Editing an antibody Fv against a MazG domain

The target was the putative catalytic core domain-containing protein of the NTP pyrophosphohydrolase MazG type, from metagenomes.

Target sequence: MEIGRIVVPEFEALVQRERVEQDDKWGVQNHTPYKWMTILTEELGELAQTILDLTKEADGSNRLTMVTESELIHVASVCKAMWESGKRQGWL

Starting Fv, with VH and VL each numbered sequentially: VH: EVKLEESGGGLVQPGGSMKLSCVASGFPSKVGQVNWVRQSPEKGLDWVAEILSGPTSTVTHYAESVKGRFTISRDDSKNSVYLQMNNLRPEDTGIYYCTPIQNNVWYWGQGTLVTVSA VL: DVVMTQTPLSLPVSLGDQASISCRSSQSVLWSKGVTYLHWFLQKPGQSPKLLIYKASNRASGVPERFSGSGSGTDFTLKISRVEAEDLGVYFCSQTLPLVYTFGGGTKLEIK

Computed backbone of the complex, before any changes:
């Protein structure tokens, strides 16, 4: 039993909450692997932009902000959506 | 029309157990996100637990004050969400609300009162 | 956990007055793409809370236009342009990020 030291359950919950919200809003999405890769690349770009913006800020004391954390959750959510979509469609 | 009904509350001694139920129907689509939130005069509104159900997995998480003692679960065939509460303490006393969230809408039932007193 | 601080605790008004309620978070509640996960609820006497404003400034369905939410970062305000009797009760702010949901202590809107 792991007590009090694990961050992974929080990350998993945040990814799942995002996935539930996306499915509520958009429904089931089935894309080709190529379109999923394009979507993922776009989200990676947004994460990268967030990190670059932090390094340019005069108050760089906030190296990891809620905005950076949220972009990590979005990247992971696209990976999970791609996994679910691939399993549904049979190419994973 | 959305309908929520909590039940199962009552008086219980410290160390006791109780199971709350929430029957939820009438939502536009299947509800994937449900919380329990409690309210007391001393602590105000206090989040308890969340269940997040997707197509391939279900994730639960809990407030630190209840972790290890409370379990949130669901039974879709009965349109129900449950909160099993074990090893109850006086500070768990309050009105317990079932709060589904869908498309930016928070739904609140009428609440069920839980009193933990010797 | 993100601590939500509401002021004032009690706000006496006359009907027709403008009312302003403040909510301050201990850290930013801004999510990606400029979305702020800060919400307002009204609990009328003898009732459960009801959603009023979601994501800082969006009125829930059926909420009159006299209610408006504003703010960013850590400072948020709920305004009622002309208070009506049906607006009396306790107002709560809440945040839903990070993982743990937290609520303000409430502001009671009551007749002077």
């Amino acid at each position: 039993m792991e007590i009090g030291r694990i961050v992974v359950p929080e990350f998993e919950a945040l990814v799942q909450r995002e996935r539930v919200e996306q499915d509520d809003k958009w429904g089931v999405q089935n894309h080709t692997p190529y379109k999923w890769m394009t979507i993922l690349t776009e989200e990676l770009g947004e994460l990268a932009q967030t990190i670059l913006d932090l390094t340019k800020e005069a108050d760089g004391s906030n190296r990891l902000t809620m905005v950076t954390e949220s972009e990590l959750i979005h990247v992971a959510s696209v990976c999970k959506a791609m996994w679910e979509s691939g399993k549904r469609q049979g190419w994973l | 029309e959305v309908k929520l009904e909590e039940s199962g509350g009552g008086l219980v001694q410290p160390g006791g157990s109780m199971k709350l139920s929430c029957v939820a129907s009438g939502f536009p689509s299947k509800v994937g996100q449900v919380n329990w939130v409690r309210q007391s005069p001393e602590k105000g509104l206090d989040w308890v637990a969340e269940i997040l159900s997707g197509p391939t997995s279900t994730v639960t998480h809990y407030a630190e004050s209840v972790k290890g003692r409370f379990t949130i679960s669901r039974d879709d065939s009965k349109n129900s969400v449950y909160l099993q509460m074990n090893n109850l303490r006086p500070e768990d006393t309050g009105i317990y609300y079932c709060t589904p969230i869908q498309n930016n809408v928070w739904y609140w039932g009428q609440g069920t009162l839980v009193t933990v007193s010797a | 956990d993100v601590v939500m601080t509401q002021t004032p605790l009690s706000l006496p008004v006359s009907l027709g007055d403008q009312a302003s309620i403040s909510c301050r978070s201990s850290q930013s509640v801004l999510w990606s793409k400029g979305v702020t996960y800060l919400h307002w609820f009204l609990q009328k006497p003898g009732q459960s809370p009801k959603l009023l404003i979601y994501k800082a400034s969006n009125r829930a369905s059926g909420v009159p236009e006299r209610f408006s939410g504003s703010g960013s970062g850590t400072d948020f305000t709920l305004k009622i342009s002309r208070v009506e009797a049906e607006d009396l009760g306790v107002y709560f702010c809440s945040q839903t990020l990070p993982l743990v949901y937290t609520f303000g202590g409430g502001t009671k809107l009551e007749i002077k």

All structures and binding changes here were predicted by a computational model, not measured.

Round 1 changed VH Leu52 to Asp and VL Tyr101 to Glu, and the variant was predicted to bind far less strongly than the starting design, which remained the incumbent, or best so far. VH Leu52 had rested on target Gln16 and Arg17, and VL Tyr101 had packed against that arginine and hydrogen-bonded to it. The variant could not be placed reliably. Acids might seem natural partners for arginine, but they probably could not replace the packing around it.

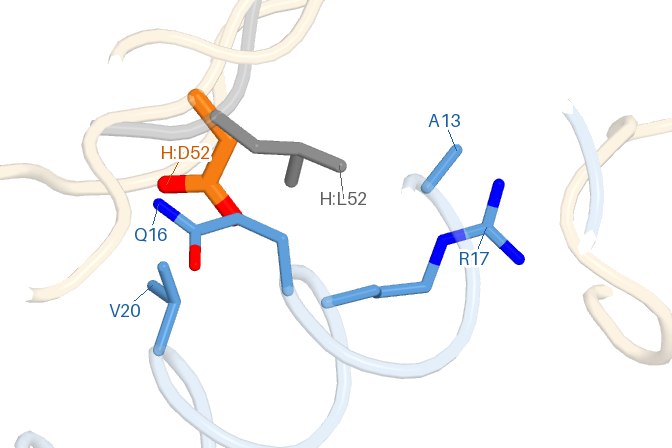
VH Leu52 to Asp, overlaid on the incumbent's pose, with the old side chain gray, the new one orange, and target Ala13, Gln16, Arg17 and Val20 blue. These views use one predicted model apiece and draw its polar contacts as dashes; the discussion ignores those that don't recur across predictions.

Round 2 tried VH Gly32 to Tyr and VH Ile101 to His, and the predicted effect on affinity was detrimental. The glycine had only grazed target Val20, whereas the tyrosine lay against Val20, Asp23 and Asp24. The histidine found no stable partner, and VH Asn103 traded its packing on target Asp24 for a backbone hydrogen bond. The added ring may have disturbed its neighbours.

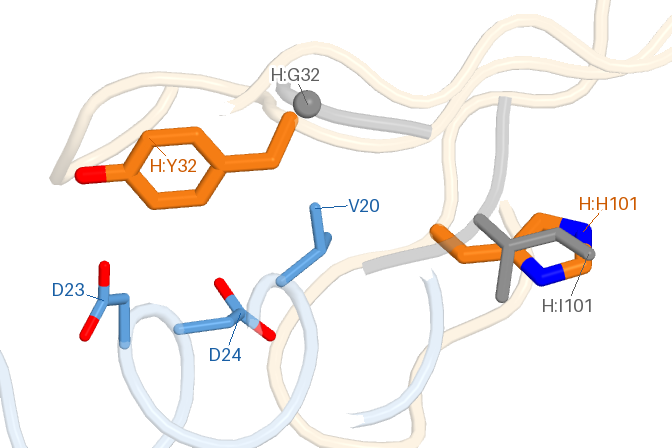
VH Gly32 to Tyr and VH Ile101 to His, beside target Val20, Asp23 and Asp24.

When round 3 introduced VH Pro55 to Lys, VH Asn103 to Arg and VL Lys33 to Arg, the computed verdict was impaired binding. VH position 55 lost its packing on target Glu84, while VH Arg103 stayed against target Asp24. VL Arg33 formed salt bridges with target Glu43 and Glu71 instead of Glu43 and Glu46. Elsewhere, target Arg17 lost bonds to VH Glu50 and VL Leu99, which may have contributed.

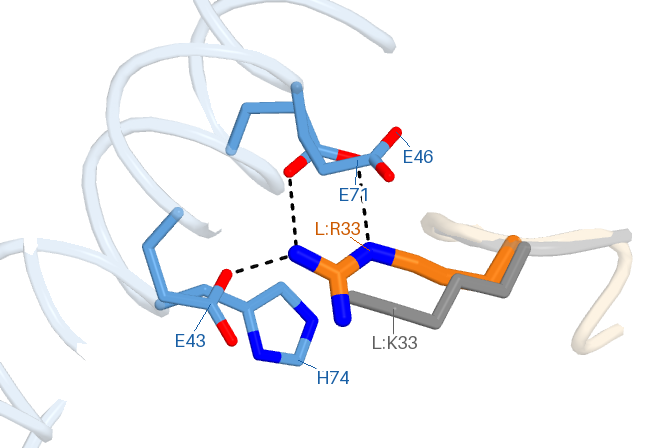
VL Lys33 to Arg, among target Glu43, Glu46, Glu71 and His74.

With VH Gln33 to Leu, VL Ser28 to Ile and VL Lys33 to Val in place, the round 4 binder was predicted to underperform the incumbent. The leucine gained packing on target Arg17, and the isoleucine stayed peripheral. The short, neutral valine could not keep the salt bridges to target Glu43 and Glu46, a plausible cost, and VL Ser32 lost its hydrogen bond to target His74.

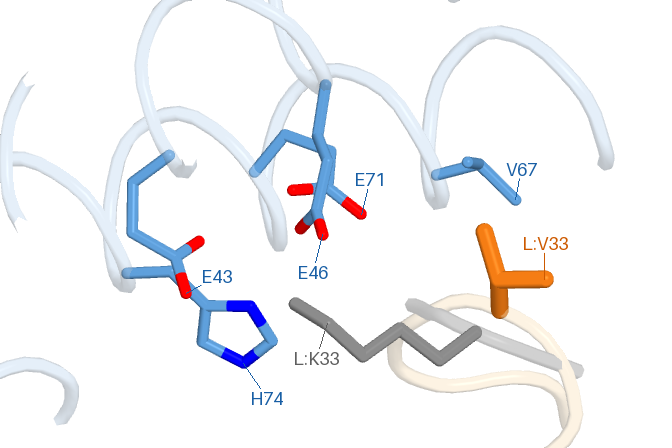
VL Lys33 to Val, with target Glu43, Glu46, Val67, Glu71 and His74.

Round 5 combined VH Gly32 to Trp with VH Pro55 to Arg, and relative to the incumbent, expected binding was far worse. Compact residues near target Val20 and Glu84 had both become bulky. Crowding was possible, but no dependable arrangement emerged to show it.

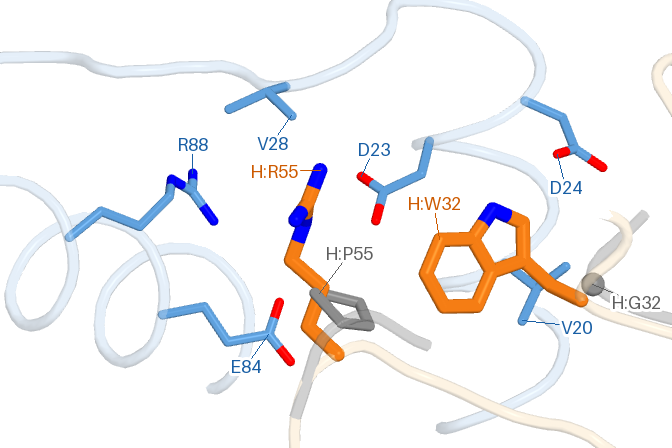
VH Pro55 to Arg and VH Gly32 to Trp, with target Val20, Asp23, Asp24, Glu84 and Arg88.

Round 6 assessed VL Leu99 to Phe and VL Tyr101 to Asn, and the variant was modelled as binding less strongly than the incumbent. The phenylalanine packed on target Ala13, Leu14 and Arg17, but lacked the leucine's contact with Glu10 and backbone hydrogen bond to Arg17. The asparagine kept none of the tyrosine's hold on that arginine. New packing by VL Trp31 and VL Pro98 apparently did not compensate.

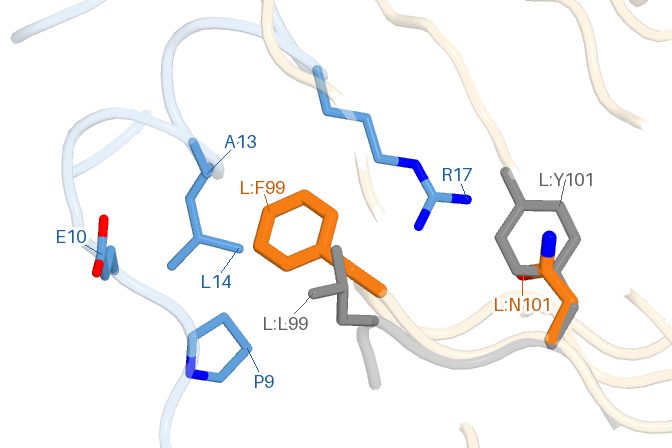
VL Leu99 to Phe and VL Tyr101 to Asn near target Glu10, Ala13, Leu14 and Arg17, with the old binder overlaid on the new pose.

In round 7, VH Leu52 to Trp, VH Ile101 to Arg and VL Thr96 to Val had a strongly detrimental effect on predicted affinity. VH Leu52 and the backbone of VL Thr96 had both engaged target Arg17, while VH Ile101 had only brushed target Asp24. Tryptophan may have been too large, although the variant's placement was too uncertain to tell.

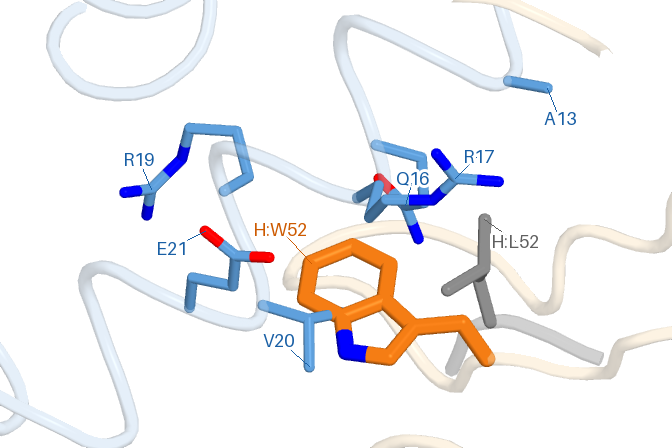
VH Leu52 to Trp, overlaid on the incumbent's pose near target Gln16, Arg17 and Val20.

Round 8 introduced VH Pro55 to Glu, VL Leu30 to Val and VL Trp31 to Tyr, and the computed verdict was improved binding. The glutamate formed a salt bridge with target Arg88, despite lying near the like charge of Glu84. Where the tryptophan had rested on target Ser70, the tyrosine also reached Met66 and Glu69, hydrogen-bonding to the latter. The valine remained marginal. Either new polar contact could have helped, and all three edits passed into the new incumbent.

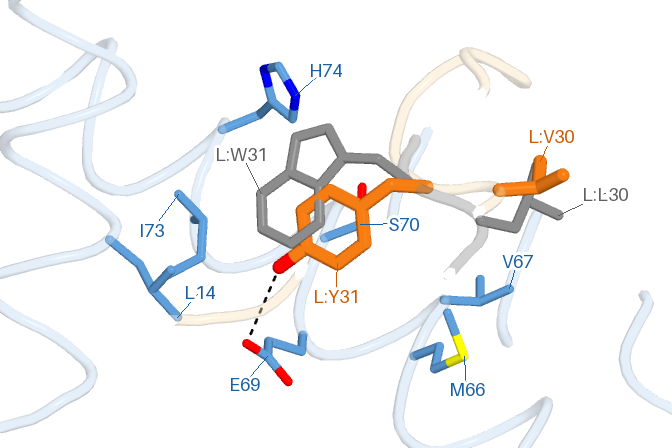
VL Trp31 to Tyr and VL Leu30 to Val, facing target Met66, Glu69 and Ser70.

With VH Thr56 to Asn and VH Gln102 to Glu, the round 9 binder was expected to fall short of the incumbent. The asparagine gave up the threonine's hydrogen bond and packing with target Glu84. The glutamate put a negative charge beside target Asp24, so both lost contact and repulsion were plausible causes.

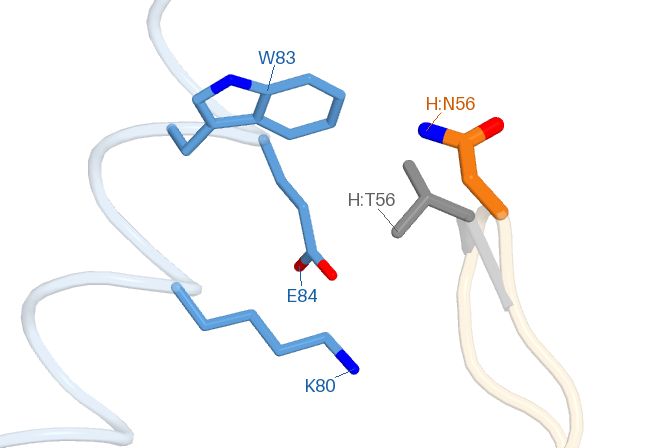
VH Thr56 to Asn, near target Lys80, Trp83 and Glu84.

Round 10 paired VH Leu52 to Phe with VL Leu99 to Ala, and predicted binding was far worse than the incumbent's. The VH leucine had covered target Gln16 and Arg17, and the VL leucine target Glu10, Ala13 and Leu14. No trustworthy complex resulted. Enlarging one and trimming the other may have spoiled the fit along this helix.

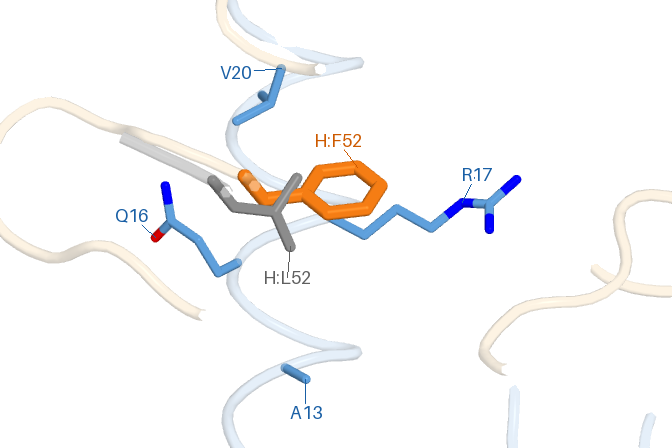
VH Leu52 to Phe, beside target Ala13, Gln16, Arg17 and Val20.

Round 11 assessed VH Leu52 to Val and VL Tyr31 to Thr, and the variant was predicted to bind less strongly than the incumbent. The valine still packed on target Gln16 and Arg17 and added Val20, but lost the backbone hydrogen bond to Gln16. The threonine kept target Ser70 while releasing Met66 and Glu69. The two effects could not be separated.

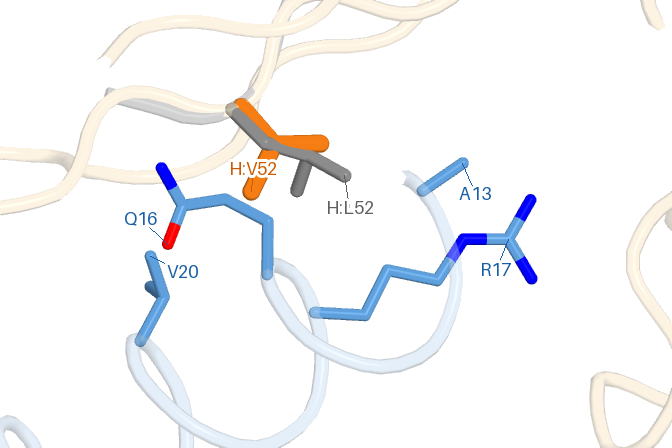
VH Leu52 to Val, with target Ala13, Gln16, Arg17 and Val20.

Round 12 made VH Ser53 to Thr and VH Gly54 to Ala, with a detrimental effect on modelled affinity. The threonine stayed at the fringe, and the alanine gained packing on target Arg19. However, nearby VH Thr56 lost its hydrogen bond and packing with target Glu84, suggesting that even small additions could shift this loop.

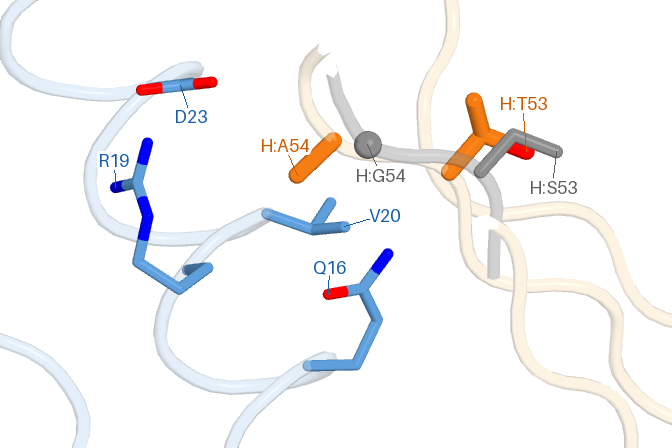
VH Gly54 to Ala and VH Ser53 to Thr, near target Gln16, Arg19, Val20 and Asp23.

When round 13 introduced VH Gln102 to Phe and VL Tyr31 to Phe, the computed verdict was essentially unchanged binding, and the incumbent stayed. VH Phe102 settled against target Asp24, which the glutamine had only skimmed. VL Phe31 retained the tyrosine's packing and added target Leu14, but had no hydroxyl to bond with Glu69. That bond was either dispensable or offset by the new packing.

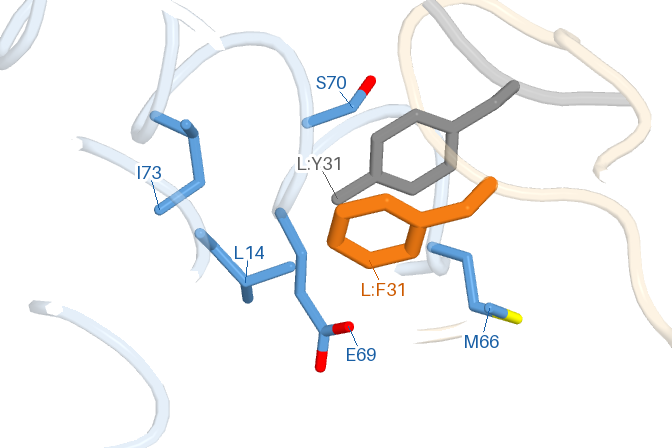
VL Tyr31 to Phe, among target Leu14, Met66, Glu69 and Ser70.

With VL Tyr31 to Asp and VL Tyr101 to Pro in place, the round 14 binder was predicted to roughly match the incumbent, and was not adopted. The aspartate surrendered the packing on target Met66, Glu69 and Ser70, and the proline lost the hydrogen bond to target Arg17. VL Ser32 shifted from target His74 to Val67 and Glu71, but the contacts did not really explain why such losses were tolerated.

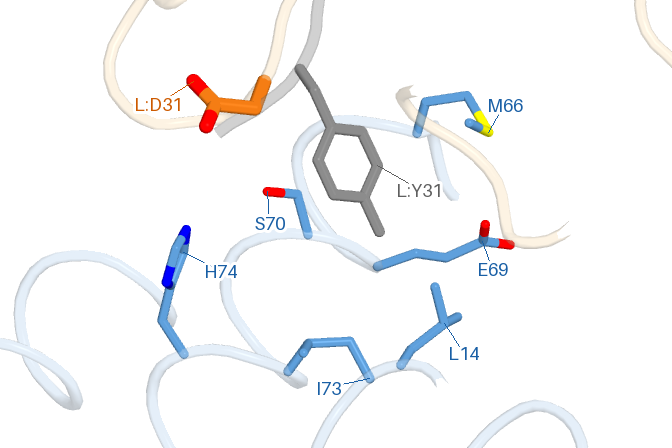
VL Tyr31 to Asp, with target Met66, Glu69, Ser70 and His74.

Round 15 brought VH Gly54 to Asn and VL Leu97 to Thr, and relative to the incumbent, expected binding was better. Both old residues had made only glancing contact. The asparagine, whose amide can donate and accept hydrogen bonds, linked target Gln16 and Glu84, while the threonine packed on target Met66. VH Glu55 also no longer sat against target Glu84, possibly easing repulsion. Both edits were carried forward.

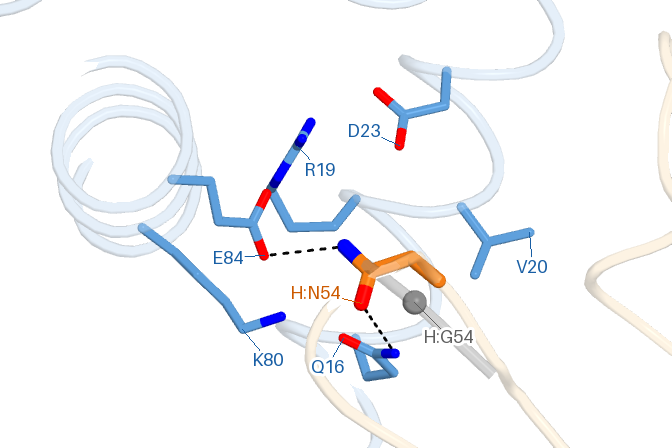
VH Gly54 to Asn, with target Gln16, Arg19, Lys80 and Glu84.

Round 16 assessed VH Gly32 to Phe and VL Tyr101 to Phe, and the variant was predicted to bind far less strongly than the incumbent. VH Phe32 lay on target Val20, Asp23 and Asp24, while VH Gln102 lost its packing on that aspartate. VL Phe101 still touched target Arg17 but could not hydrogen-bond to it. Since round 14 had tolerated losing that bond, the ring at VH position 32 was the likelier cause.

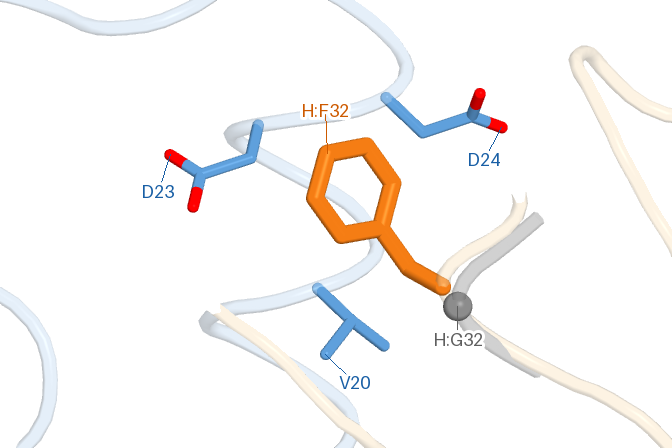
VH Gly32 to Phe, beside target Val20, Asp23 and Asp24.

In round 17, VL Gln27 to Leu and VL Ser28 to Met had no appreciable effect on predicted affinity, and neither was kept. The leucine, like the glutamine, hardly reached the target, and the methionine rested on target Arg63 as the serine had. Extra hydrophobic bulk at this rim seemed to offer little.

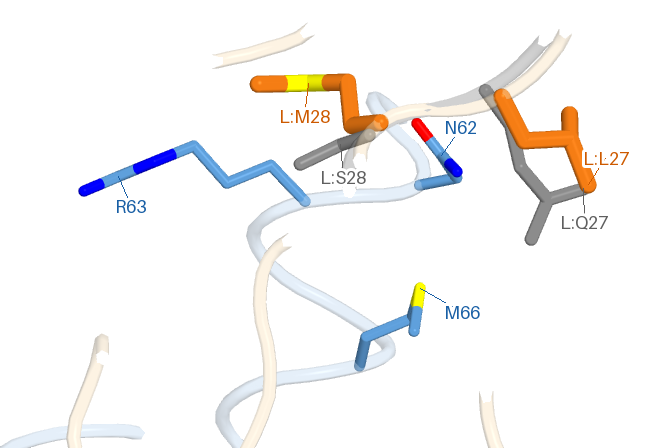
VL Ser28 to Met and VL Gln27 to Leu, near target Asn62, Arg63 and Met66.

When round 18 introduced VH Glu50 to Met and VL Pro98 to Gly, the computed verdict was improved binding, and both were retained. The methionine gave up a salt bridge to target Arg17 and made no lasting contact. The proline had packed on target Met66; now the backbones of VL Gly98 and VL Thr97 hydrogen-bonded to target Arg17, while that of VL Leu99 let go. Glycine's flexibility may have let the loop turn its carbonyls toward the arginine, though neither edit was tested alone.

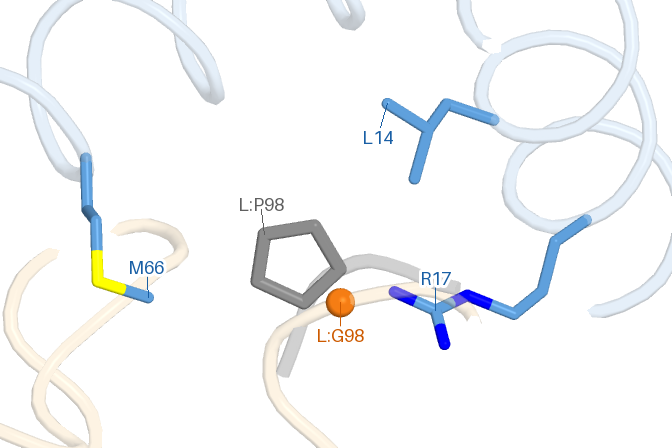
VL Pro98 to Gly, with target Leu14, Arg17 and Met66.

The round 18 design was the best overall, with a confidently modelled interface and far better predicted binding than the start. It carried VH Glu50 to Met, Gly54 to Asn and Pro55 to Glu, together with VL Leu30 to Val, Trp31 to Tyr, Leu97 to Thr and Pro98 to Gly.

Final sequence: VH: EVKLEESGGGLVQPGGSMKLSCVASGFPSKVGQVNWVRQSPEKGLDWVAMILSNETSTVTHYAESVKGRFTISRDDSKNSVYLQMNNLRPEDTGIYYCTPIQNNVWYWGQGTLVTVSA VL: DVVMTQTPLSLPVSLGDQASISCRSSQSVVYSKGVTYLHWFLQKPGQSPKLLIYKASNRASGVPERFSGSGSGTDFTLKISRVEAEDLGVYFCSQTTGLVYTFGGGTKLEIK

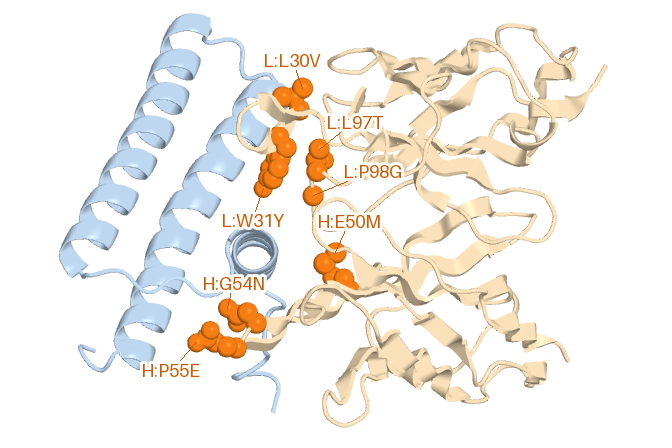
The whole final complex, with the target pale blue, the binder pale orange and side chains that differ from the start as orange spheres.

Taken together, the predictions favored medium-sized aliphatic side chains along the target helix from Glu10 to Arg17, supplied by VH Leu52, VH Val59 and VL Leu99. Target Arg17 was best served by hydrogen bonds from the backbone of VL Thr96, Thr97 and Gly98, joined by VL Tyr101, and needed no salt bridge. Small polar residues at VH Asn54, Thr56 and Ser57 suited target Gln16, Lys80 and Glu84, and neutral amides at VH Gln102 and Asn103 suited target Asp24. The favored charges were VH Glu55 opposite target Arg88, and VL Lys33 among target Glu43, Glu46 and Glu71. Tyrosine at VL position 31 fitted against target Met66 and Ser70, although neither it nor VL Tyr101 appeared indispensable.

The predictions disfavored aromatic rings at VH position 32, replacement of VH Leu52, VL Leu99 or VL Lys33, and changes that pulled VH Thr56 away from target Glu84. Because every round combined edits, these preferences were inferences from recurring patterns rather than isolated effects.